Interviewer: The target is oxidized purine nucleoside triphosphate hydrolase, possibly one domain of it, and the binder is a small designed protein.
Target sequence: MASLIRKFYTLTLIRSGNKVLLGFKKRGFGQGKWNAFGGKVEKGESLEEAAIREVHEESGIEIVGGVEKVGELEFTFEGESNLMDVHVFAAKSFKGEPVETEEMRPQWFPIEDLPYSQMWPDDYLWYPIILKGGKFRGAFHFQGHDIILSQKLEEVNEFA
Starting binder sequence: VVIDLDLESLERKAFEIDPELAERQRQRALERAGDDPARREYLAKMAFHFIVYAPEFAESPLR

Computed backbone of the complex, before any changes:
Amino acid sequence: MASLIRKFYTLTLIRSGNKVLLGFKKRGFGQGKWNAFGGKVEKGESLEEAAIREVHEESGIEIVGGVEKVGELEFTFEGESNLMDVHVFAAKSFKGEPVETEEMRPQWFPIEDLPYSQMWPDDYLWYPIILKGGKFRGAFHFQGHDIILSQKLEEVNEFA
Amino acid sequence: VVIDLDLESLERKAFEIDPELAERQRQRALERAGDDPARREYLAKMAFHFIVYAPEFAESPLR
Repeated sequence: MASLIRKFYTLTLIRSGNKVLLGFKKRGFGQGKWNAFGGKVEKGESLEEAAIREVHEESGIEIVGGVEKVGELEFTFEGESNLMDVHVFAAKSFKGEPVETEEMRPQWFPIEDLPYSQMWPDDYLWYPIILKGGKFRGAFHFQGHDIILSQKLEEVNEFA
Repeated sequence: VVIDLDLESLERKAFEIDPELAERQRQRALERAGDDPARREYLAKMAFHFIVYAPEFAESPLR
């Protein structure tokens, strides 16, 4: 049984009323999919610092009042030794307007009309949980970026 | 609470909750997937998942 190398990532949802801000990934990991904003946690950086930094870098949005942890995701990929340990946050509030960057094209979507078929294939399973104020823990094993080979999901009340 | 992720189980539950919507969404999944069996299964599972776990958004995934 090969050992996995755990690496930490953030993923942060920005919500204004009945809309969620997503970004279309124009290049790199996840290219061609709509996603929330996030990335790898940098050396010396807390998870919350990484979440705030990534949202600003990818969308121009400034998170204010901090973030709330709403989920945990573990992603593994067939043929790869990395485990992506993704901490999912919701921004408490924010300011500024989203701006397009070389990496991401932001767009607001109504919560009842998210583009799930153009997002990562696990997203439809847990977005409804957090959109209704719940929290979750999930694990997904992928073949490539579009096929889930095995999966686990639970709604939780708290994180350790 | 563990979320049920099994297609056969979700299909059964969705049809118990709202058989007309479940059948409508099954047909939309078939039409949208074309001749791709894996995509057909994925879209059907998504549709049934919403009927079971997110009924207020039940038509969202196949717009």
Both the structures and the outcomes discussed here are computed by a structural model, not measured, so they are likely but unverified. Trial 1 is R63I, at the last residue of the binder's closing loop. What happens?

Designer: Predicted affinity stays about level, so the starting design remains the running best. The binder's Arg63 forms a salt bridge with the target's Asp113, and its side chain hydrogen-bonds to the backbone of the target's Glu112. Ile63 has no charge to offer and keeps no lasting contact with the target. Elsewhere, the binder's Phe57 gains packing on Pro128, while His49 loses a hydrogen bond to the backbone of Leu125. The contacts don't explain why so visible a loss at position 63 leaves the prediction unmoved.

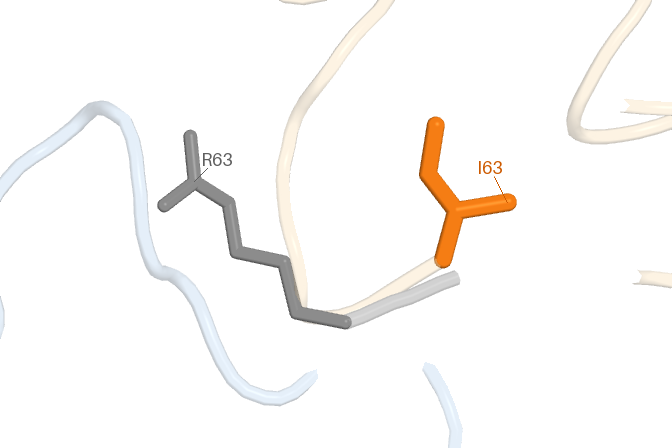
R63I, with the old side chain in gray, the new one in orange and blue reserved for target residues, none of which lies close enough to be drawn; the old binder is laid onto the new pose. Each close-up shows one of several predicted models, with close polar atoms joined by dashes; the text counts only contacts that most of the models share.

Interviewer: Trial 2 is H49L/F50Y, two neighbors on the binder's third helix. How does the pair do?

Designer: It is less likely to bind, by the model, and the running best is unchanged. His49 packs on the target's Tyr124 and Leu125 and hydrogen-bonds to the backbone of Leu125; Leu49 keeps only the Leu125 packing. Phe50 packs on Tyr116, Tyr124 and Pro128. Tyr50 keeps Pro128 and gains a hydrogen bond to the backbone of Tyr124, but no longer packs on either tyrosine. A likely reason is the thinner packing around Tyr124, though the trial cannot say which change costs more.

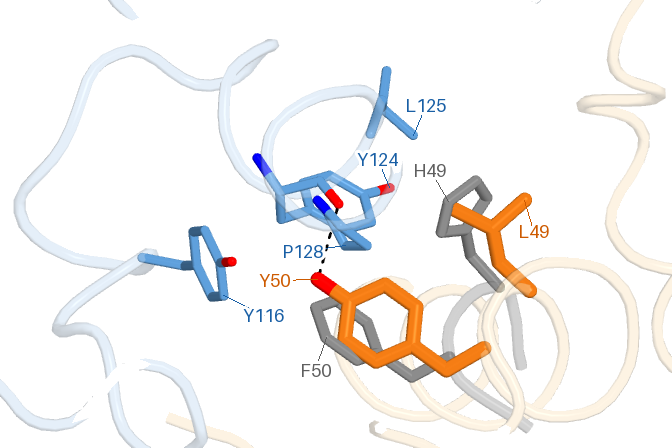
H49L and F50Y beside the target's Tyr116, Tyr124, Leu125 and Pro128.

Interviewer: Trial 3 is M46Q/A54E. Position 46 is on the third helix, and 54 is in the loop just after it. What does the model say?

Designer: Computed binding goes down by a wide margin, and neither change is kept. Met46 packs on the target's Tyr116 and Tyr124, whereas Gln46 reaches only Tyr124. Ala54 packs on Pro128; Glu54 still does, and adds a salt bridge with the target's Lys132. That new charge pairing evidently doesn't rescue the design. Polar glutamine is probably a poorer partner than methionine for the tyrosines, but the two changes came together, so the blame can't be assigned.

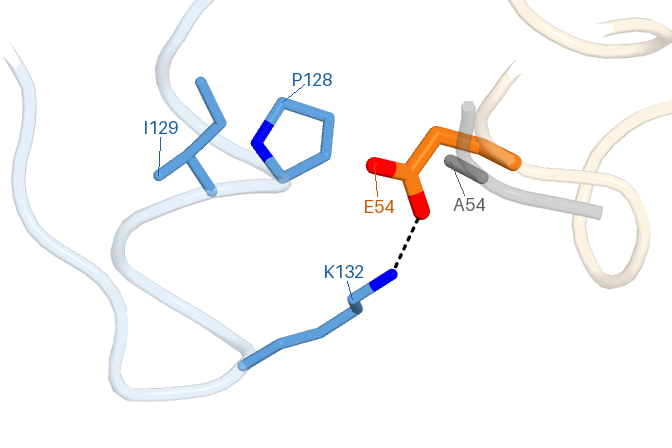
A54E near the target's Pro128, Ile129 and Lys132.

Interviewer: Trial 4 returns to position 49 with a single change, H49F. Which way does it go?

Designer: Predicted affinity rises, and H49F is carried forward into the running best. Phe49 packs on the target's Tyr124 and Leu125, just as His49 did, but gives up the side-chain hydrogen bond to the backbone of Leu125. Phenylalanine is more water-repelling than histidine, which probably suits this greasy spot better. There are other shifts: the binder's Leu5 adds packing on Leu153, while Ser60 loses its hydrogen bond to the backbone of Glu112.

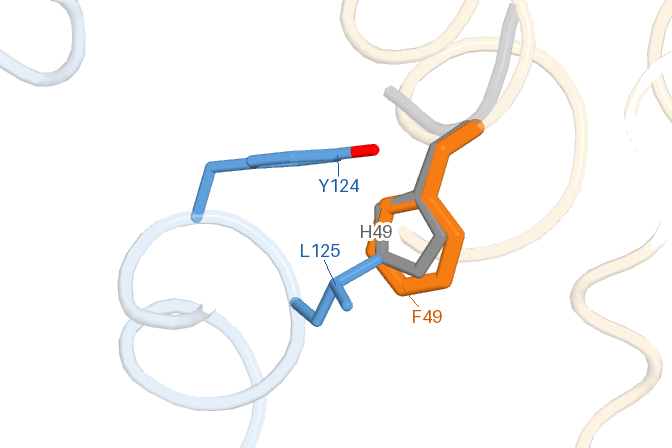
H49F against the target's Tyr124 and Leu125.

Interviewer: Trial 5 is Y42R/R63Q, which puts a positive charge on the third helix and removes one from the end of the chain. Does it help?

Designer: No, it is expected to hurt, and the running best stands. Tyr42 packs on the target's Pro121 and Tyr124 and hydrogen-bonds to the backbone of Pro121; Arg42 holds no stable contact. At the other site, Arg63 has a salt bridge with Asp113 and a hydrogen bond from its own backbone to Ser117. Gln63 only grazes Glu112. Losing the aromatic ring at 42 is a plausible cause, but the loss of charge at 63 happens at the same time, so the two can't be separated.

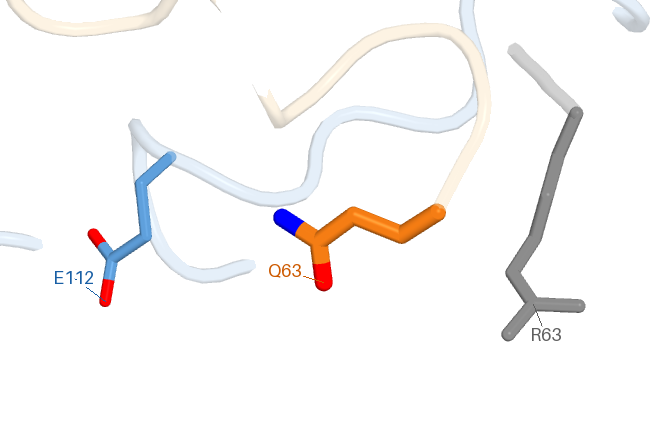
R63Q near the target's Glu112, with the old binder laid onto the new pose.

Interviewer: Trial 6 is L5I/F50L. Position 5 is in the opening loop and 50 is on the third helix, and both swaps stay nonpolar. Is that enough?

Designer: By the model it is much less likely to bind, so both changes are dropped. Leu5 packs on the target's Leu125, Gln151, Lys152 and Leu153, but Ile5 keeps only Leu125 and Gln151. Phe50 packs on Tyr116, Tyr124 and Pro128, and Leu50 keeps only Tyr116. Being nonpolar is apparently not sufficient; side-chain shape and size probably matter too. How the damage divides between the two positions remains open.

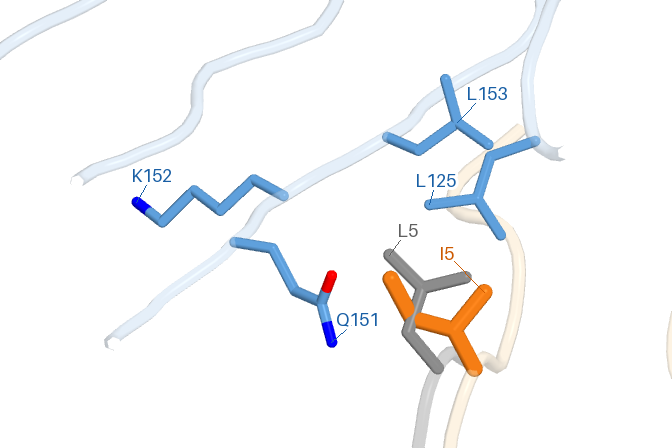
L5I beside the target's Leu125, Gln151, Lys152 and Leu153.

Interviewer: Trial 7 is R63L, alone. Does the last residue matter now?

Designer: Computed binding goes down, and Arg63 stays. In the running best it pairs with the target's Asp113 through a salt bridge, and its backbone hydrogen-bonds to Ser117. Leu63 loses both and has only a slight touch on Ser117. An uncharged side chain can't answer Asp113's negative charge, which may be part of the cost. The doubt is that R63I, tried on the starting design, also lost the salt bridge and came out level.

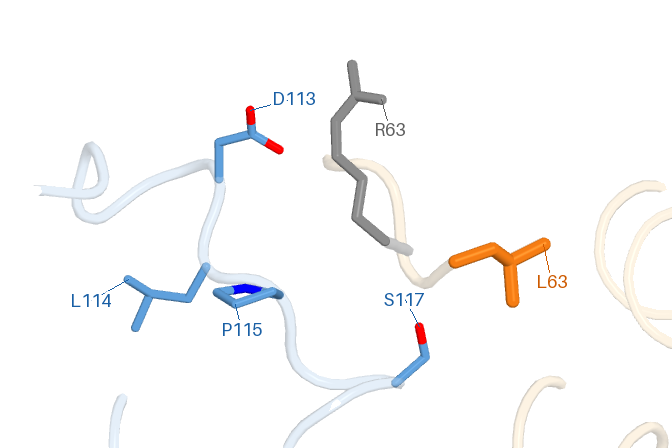
R63L near the target's Asp113, Leu114, Pro115 and Ser117.

Interviewer: Trial 8 is K13R/P61V. Position 13 is on the first helix, and 61 is in the closing loop. What comes of it?

Designer: The pair is expected to help, and both changes join the running best. Neither Lys13 nor Arg13 has a steady contact with the target, so the contacts offer no reason to credit that swap. Pro61 only skims Glu112 and Asp113, while Val61 packs on the target's Tyr116. That added nonpolar contact may contribute, but no trial isolates it. The rest of the interface shifts both ways: Ser60 regains its hydrogen bond to the backbone of Glu112, while Tyr42 loses its hydrogen bond to Pro121 and Arg63 its salt bridge with Asp113.

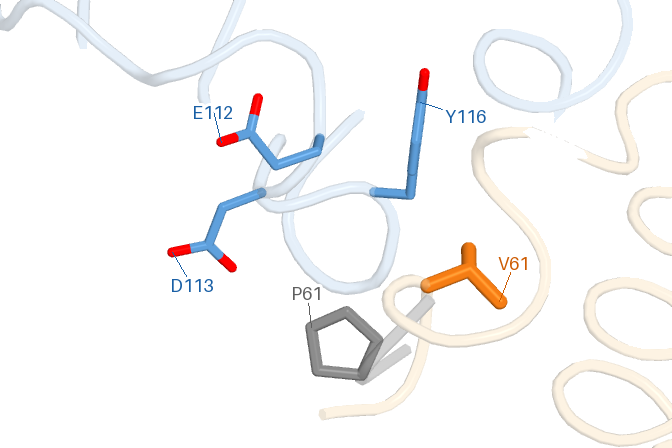
P61V near the target's Glu112, Asp113 and Tyr116.

Interviewer: Trial 9 is M46V, a single change in the middle of the third helix. How does valine fare?

Designer: Predicted affinity falls steeply, and Met46 is retained. Methionine packs on both Tyr116 and Tyr124 of the target; valine keeps Tyr124 alone. Valine is the smaller side chain, so it probably fills less of the space beside these tyrosines. Tyr42 gains a hydrogen bond to the backbone of Tyr116, but Ile3 loses packing on Glu154 and Leu5 loses packing on Lys152.

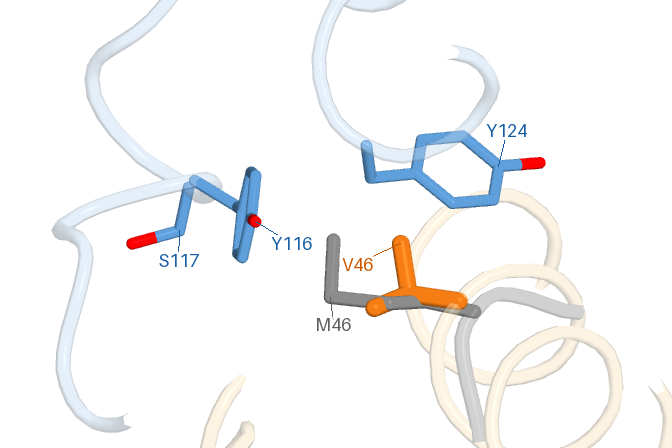
M46V beside the target's Tyr116, Ser117 and Tyr124.

Interviewer: Trial 10 is K45L/F57M, one change on the third helix and one in the closing loop. What is the verdict?

Designer: Computed binding drops sharply, and the running best is untouched. Residue 45 makes only marginal contact with the target's Tyr124 and Gln151, as lysine or as leucine. Position 57 changes more: Phe57 packs on Ile111 and Glu112, while Met57 packs on Pro128 instead. Leu5 also loses its packing on Lys152 and Leu153. Loss of the aromatic ring at 57 may be involved, but K45L was changed too and can't be cleared.

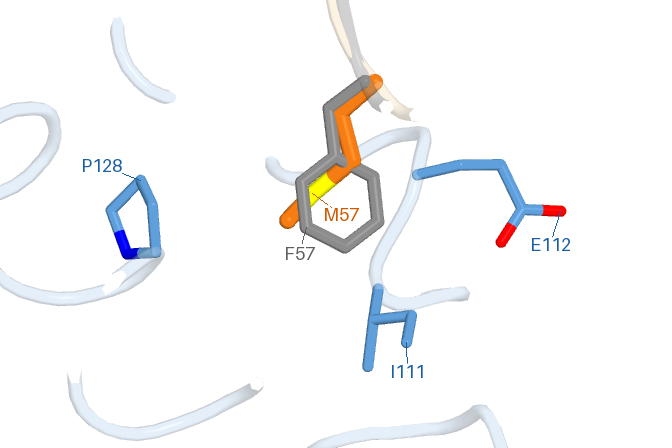
F57M near the target's Ile111, Glu112 and Pro128.

Interviewer: Trial 11 is Y42L, on the third helix. Can leucine stand in for tyrosine?

Designer: Not according to the prediction: the design is less likely to bind, by the model, and Tyr42 stays. The listed contacts barely differ, since both side chains pack on the target's Pro121 and Tyr124. The binder's Arg32 even gains a hydrogen bond to Ser117. The missing aromatic ring is the likeliest explanation, because leucine is nonpolar but lacks tyrosine's flat face.

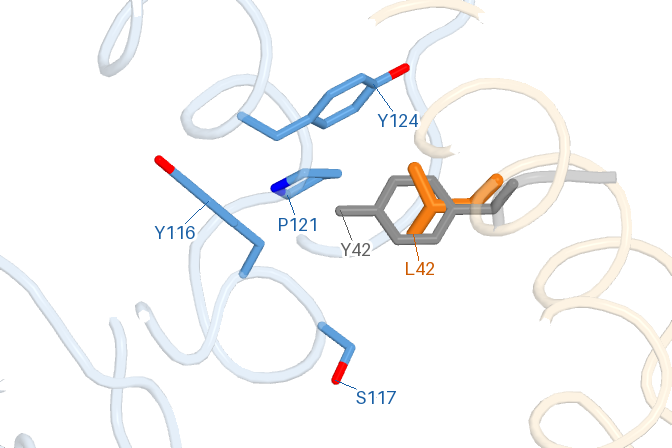
Y42L beside the target's Tyr116, Ser117, Pro121 and Tyr124.

Interviewer: Trial 12 is Y42F/F57W, which keeps both positions aromatic. What does that do?

Designer: Predicted affinity rises, and both changes are carried forward. Phe42 keeps the packing on the target's Pro121 and Tyr124 and adds Ser117. Trp57 keeps Ile111 and Glu112 and spreads onto Pro128, Leu131 and Lys132. Tryptophan's larger ring system plausibly accounts for that wider coverage. Arg63 also recovers its salt bridge with Asp113. The gain belongs to the pair, as neither change was tried alone.

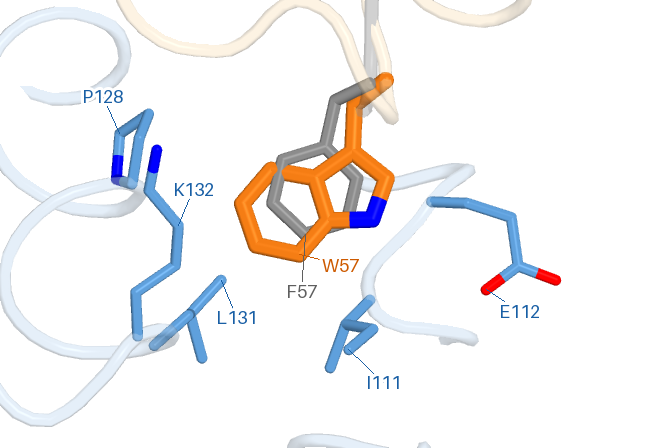
F57W among the target's Ile111, Glu112, Pro128, Leu131 and Lys132.

Interviewer: Trial 13 is I3L/M46L, with leucine placed in the opening loop and on the third helix. Is this a gentle swap?

Designer: Not in the model, where it is expected to hurt badly; both changes are rejected. Leu3 keeps its backbone-to-backbone hydrogen bond with the target's Leu153 and its packing there, but loses Glu154. Leu46 still packs on Tyr116 and Tyr124, as Met46 does. Leu5 loses Lys152 and Ala54 loses Pro128. These modest differences don't really explain so large a fall, nor do they show which leucine is responsible.

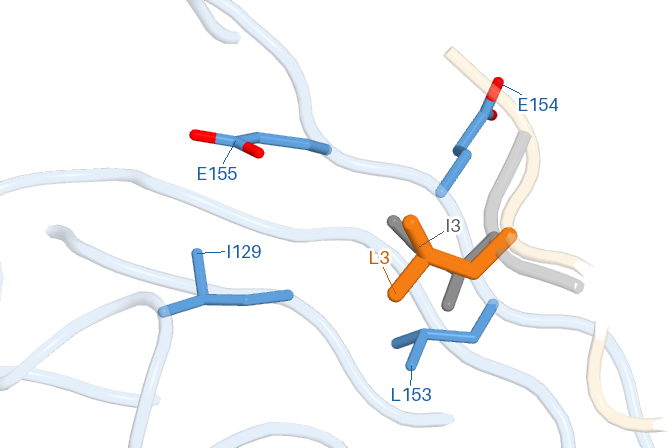
I3L along the target's Ile129, Leu153, Glu154 and Glu155.

Interviewer: Trial 14 is V1H/W57L, at the first residue and in the closing loop. What happens there?

Designer: Computed binding goes down, and the running best keeps Val1 and Trp57. His1 preserves the backbone-to-backbone hydrogen bond with the target's Glu155. Trp57 covers Ile111, Glu112, Pro128, Leu131 and Lys132, but Leu57 packs on Glu112 alone. The binder's Glu56 also loses its salt bridge with Lys132. The smaller, non-aromatic side chain at 57 is a reasonable suspect, although V1H may contribute.

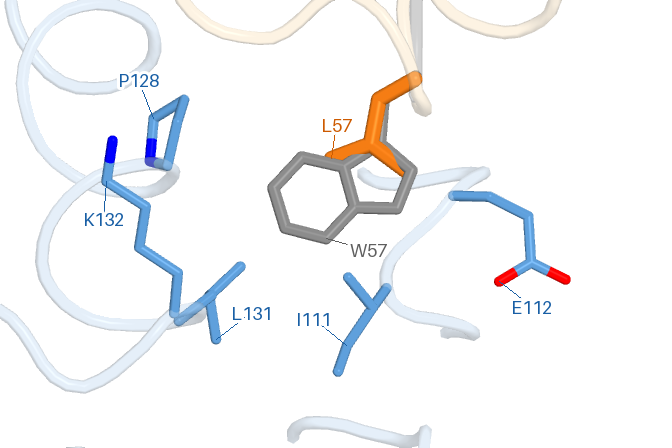
W57L near the target's Ile111, Glu112, Pro128, Leu131 and Lys132.

Interviewer: Trial 15 is L5A/F49W, a smaller side chain in the opening loop and a larger one on the third helix. Do they balance out?

Designer: They don't: predicted affinity falls far, and neither is kept. Leu5 packs on the target's Leu125, Gln151, Lys152 and Leu153, while Ala5 barely reaches Leu125 and Gln151. Trp49 packs on Tyr124 and Leu125, the same residues as Phe49. Alanine's small size probably leaves a gap at position 5, but tryptophan's own effect is hidden by the pairing.

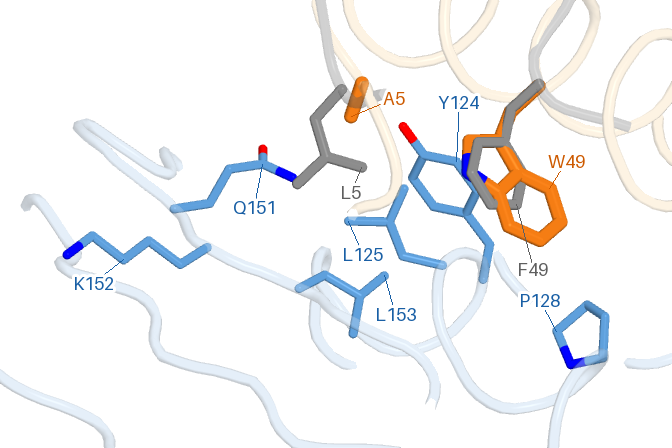
L5A and F49W near the target's Tyr124, Leu125, Pro128, Gln151, Lys152 and Leu153.

Interviewer: Trial 16 is E56Q, in the closing loop. What does removing that negative charge do?

Designer: Very little: predicted affinity is about the same, and Glu56 stays in the running best. Glu56 forms a salt bridge with the target's Lys132; neutral Gln56 can't, and only brushes against it. Arg32 gains a hydrogen bond to Ser117, which might offset the loss, though that is uncertain.

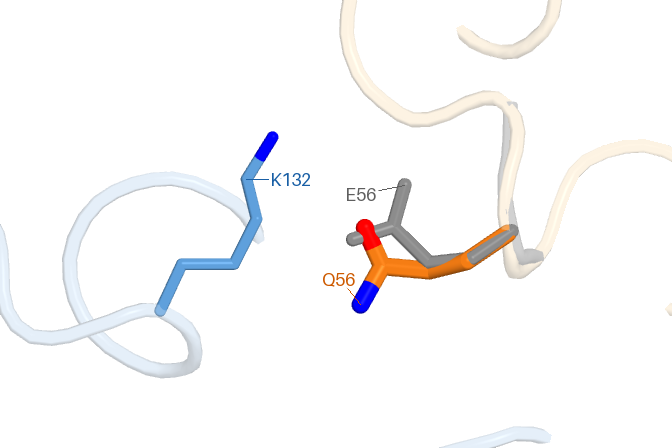
E56Q beside the target's Lys132.

Interviewer: That was the last trial. Which design is the overall best?

Designer: It is the running best from trial 12, carrying H49F, K13R/P61V and Y42F/F57W. By the model it is far more likely to bind than the starting design.
Final binder sequence: VVIDLDLESLERRAFEIDPELAERQRQRALERAGDDPARREFLAKMAFFFIVYAPEWAESVLR

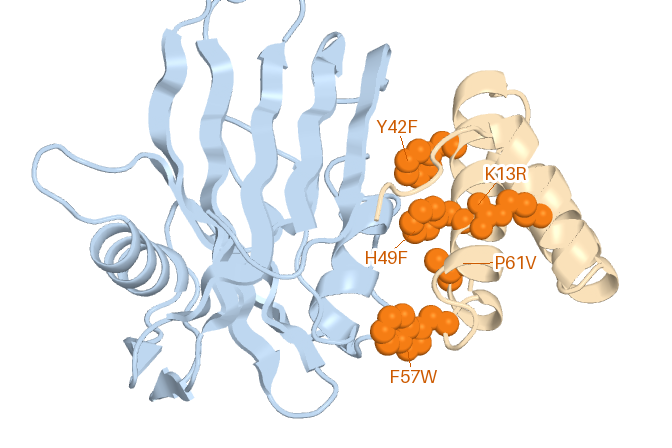
The whole final complex, with the target in pale blue, the binder in pale orange and the side chains that differ from the start as orange spheres.

Interviewer: So what does this target want from a binder?

Designer: The predictions favor a nonpolar, largely aromatic face on the third helix, set against the target's Tyr116, Pro121, Tyr124, Leu125 and Pro128. Position 42 wants an aromatic side chain: leucine fares worse alone and arginine fares worse in a pair, while phenylalanine is in a pair that improves. At 49, phenylalanine has the clearest support, having beaten histidine on its own. Position 50 seems to want phenylalanine, though tyrosine and leucine were each tested only alongside another change.

Methionine is the safest choice at 46. Valine alone is predicted to be much worse, and the pairs containing glutamine or leucine also fall far. Keeping the same contacts, as leucine does, is no guarantee.

In the closing loop, position 57 favors a broad aromatic side chain, ideally tryptophan, over methionine or leucine, with the caution that every change there had a partner. Valine at 61 is worth keeping, but its share of the gain is unknown.

In the opening loop, leucine at 5 looks best for packing along Leu125 and the strand from Gln151 to Leu153; isoleucine and alanine both appear in pairs that fall far. Isoleucine at 3 is sensible to keep, on thinner evidence.

Charges look secondary. Arginine at 63 can pair with Asp113, and leucine there is worse, yet isoleucine came out level in the starting design. Glutamate at 56 can pair with Lys132, but glutamine does about as well. What the predictions advise against is trimming or adding polarity to the packed core in the hope that a new salt bridge or hydrogen bond will make up for it.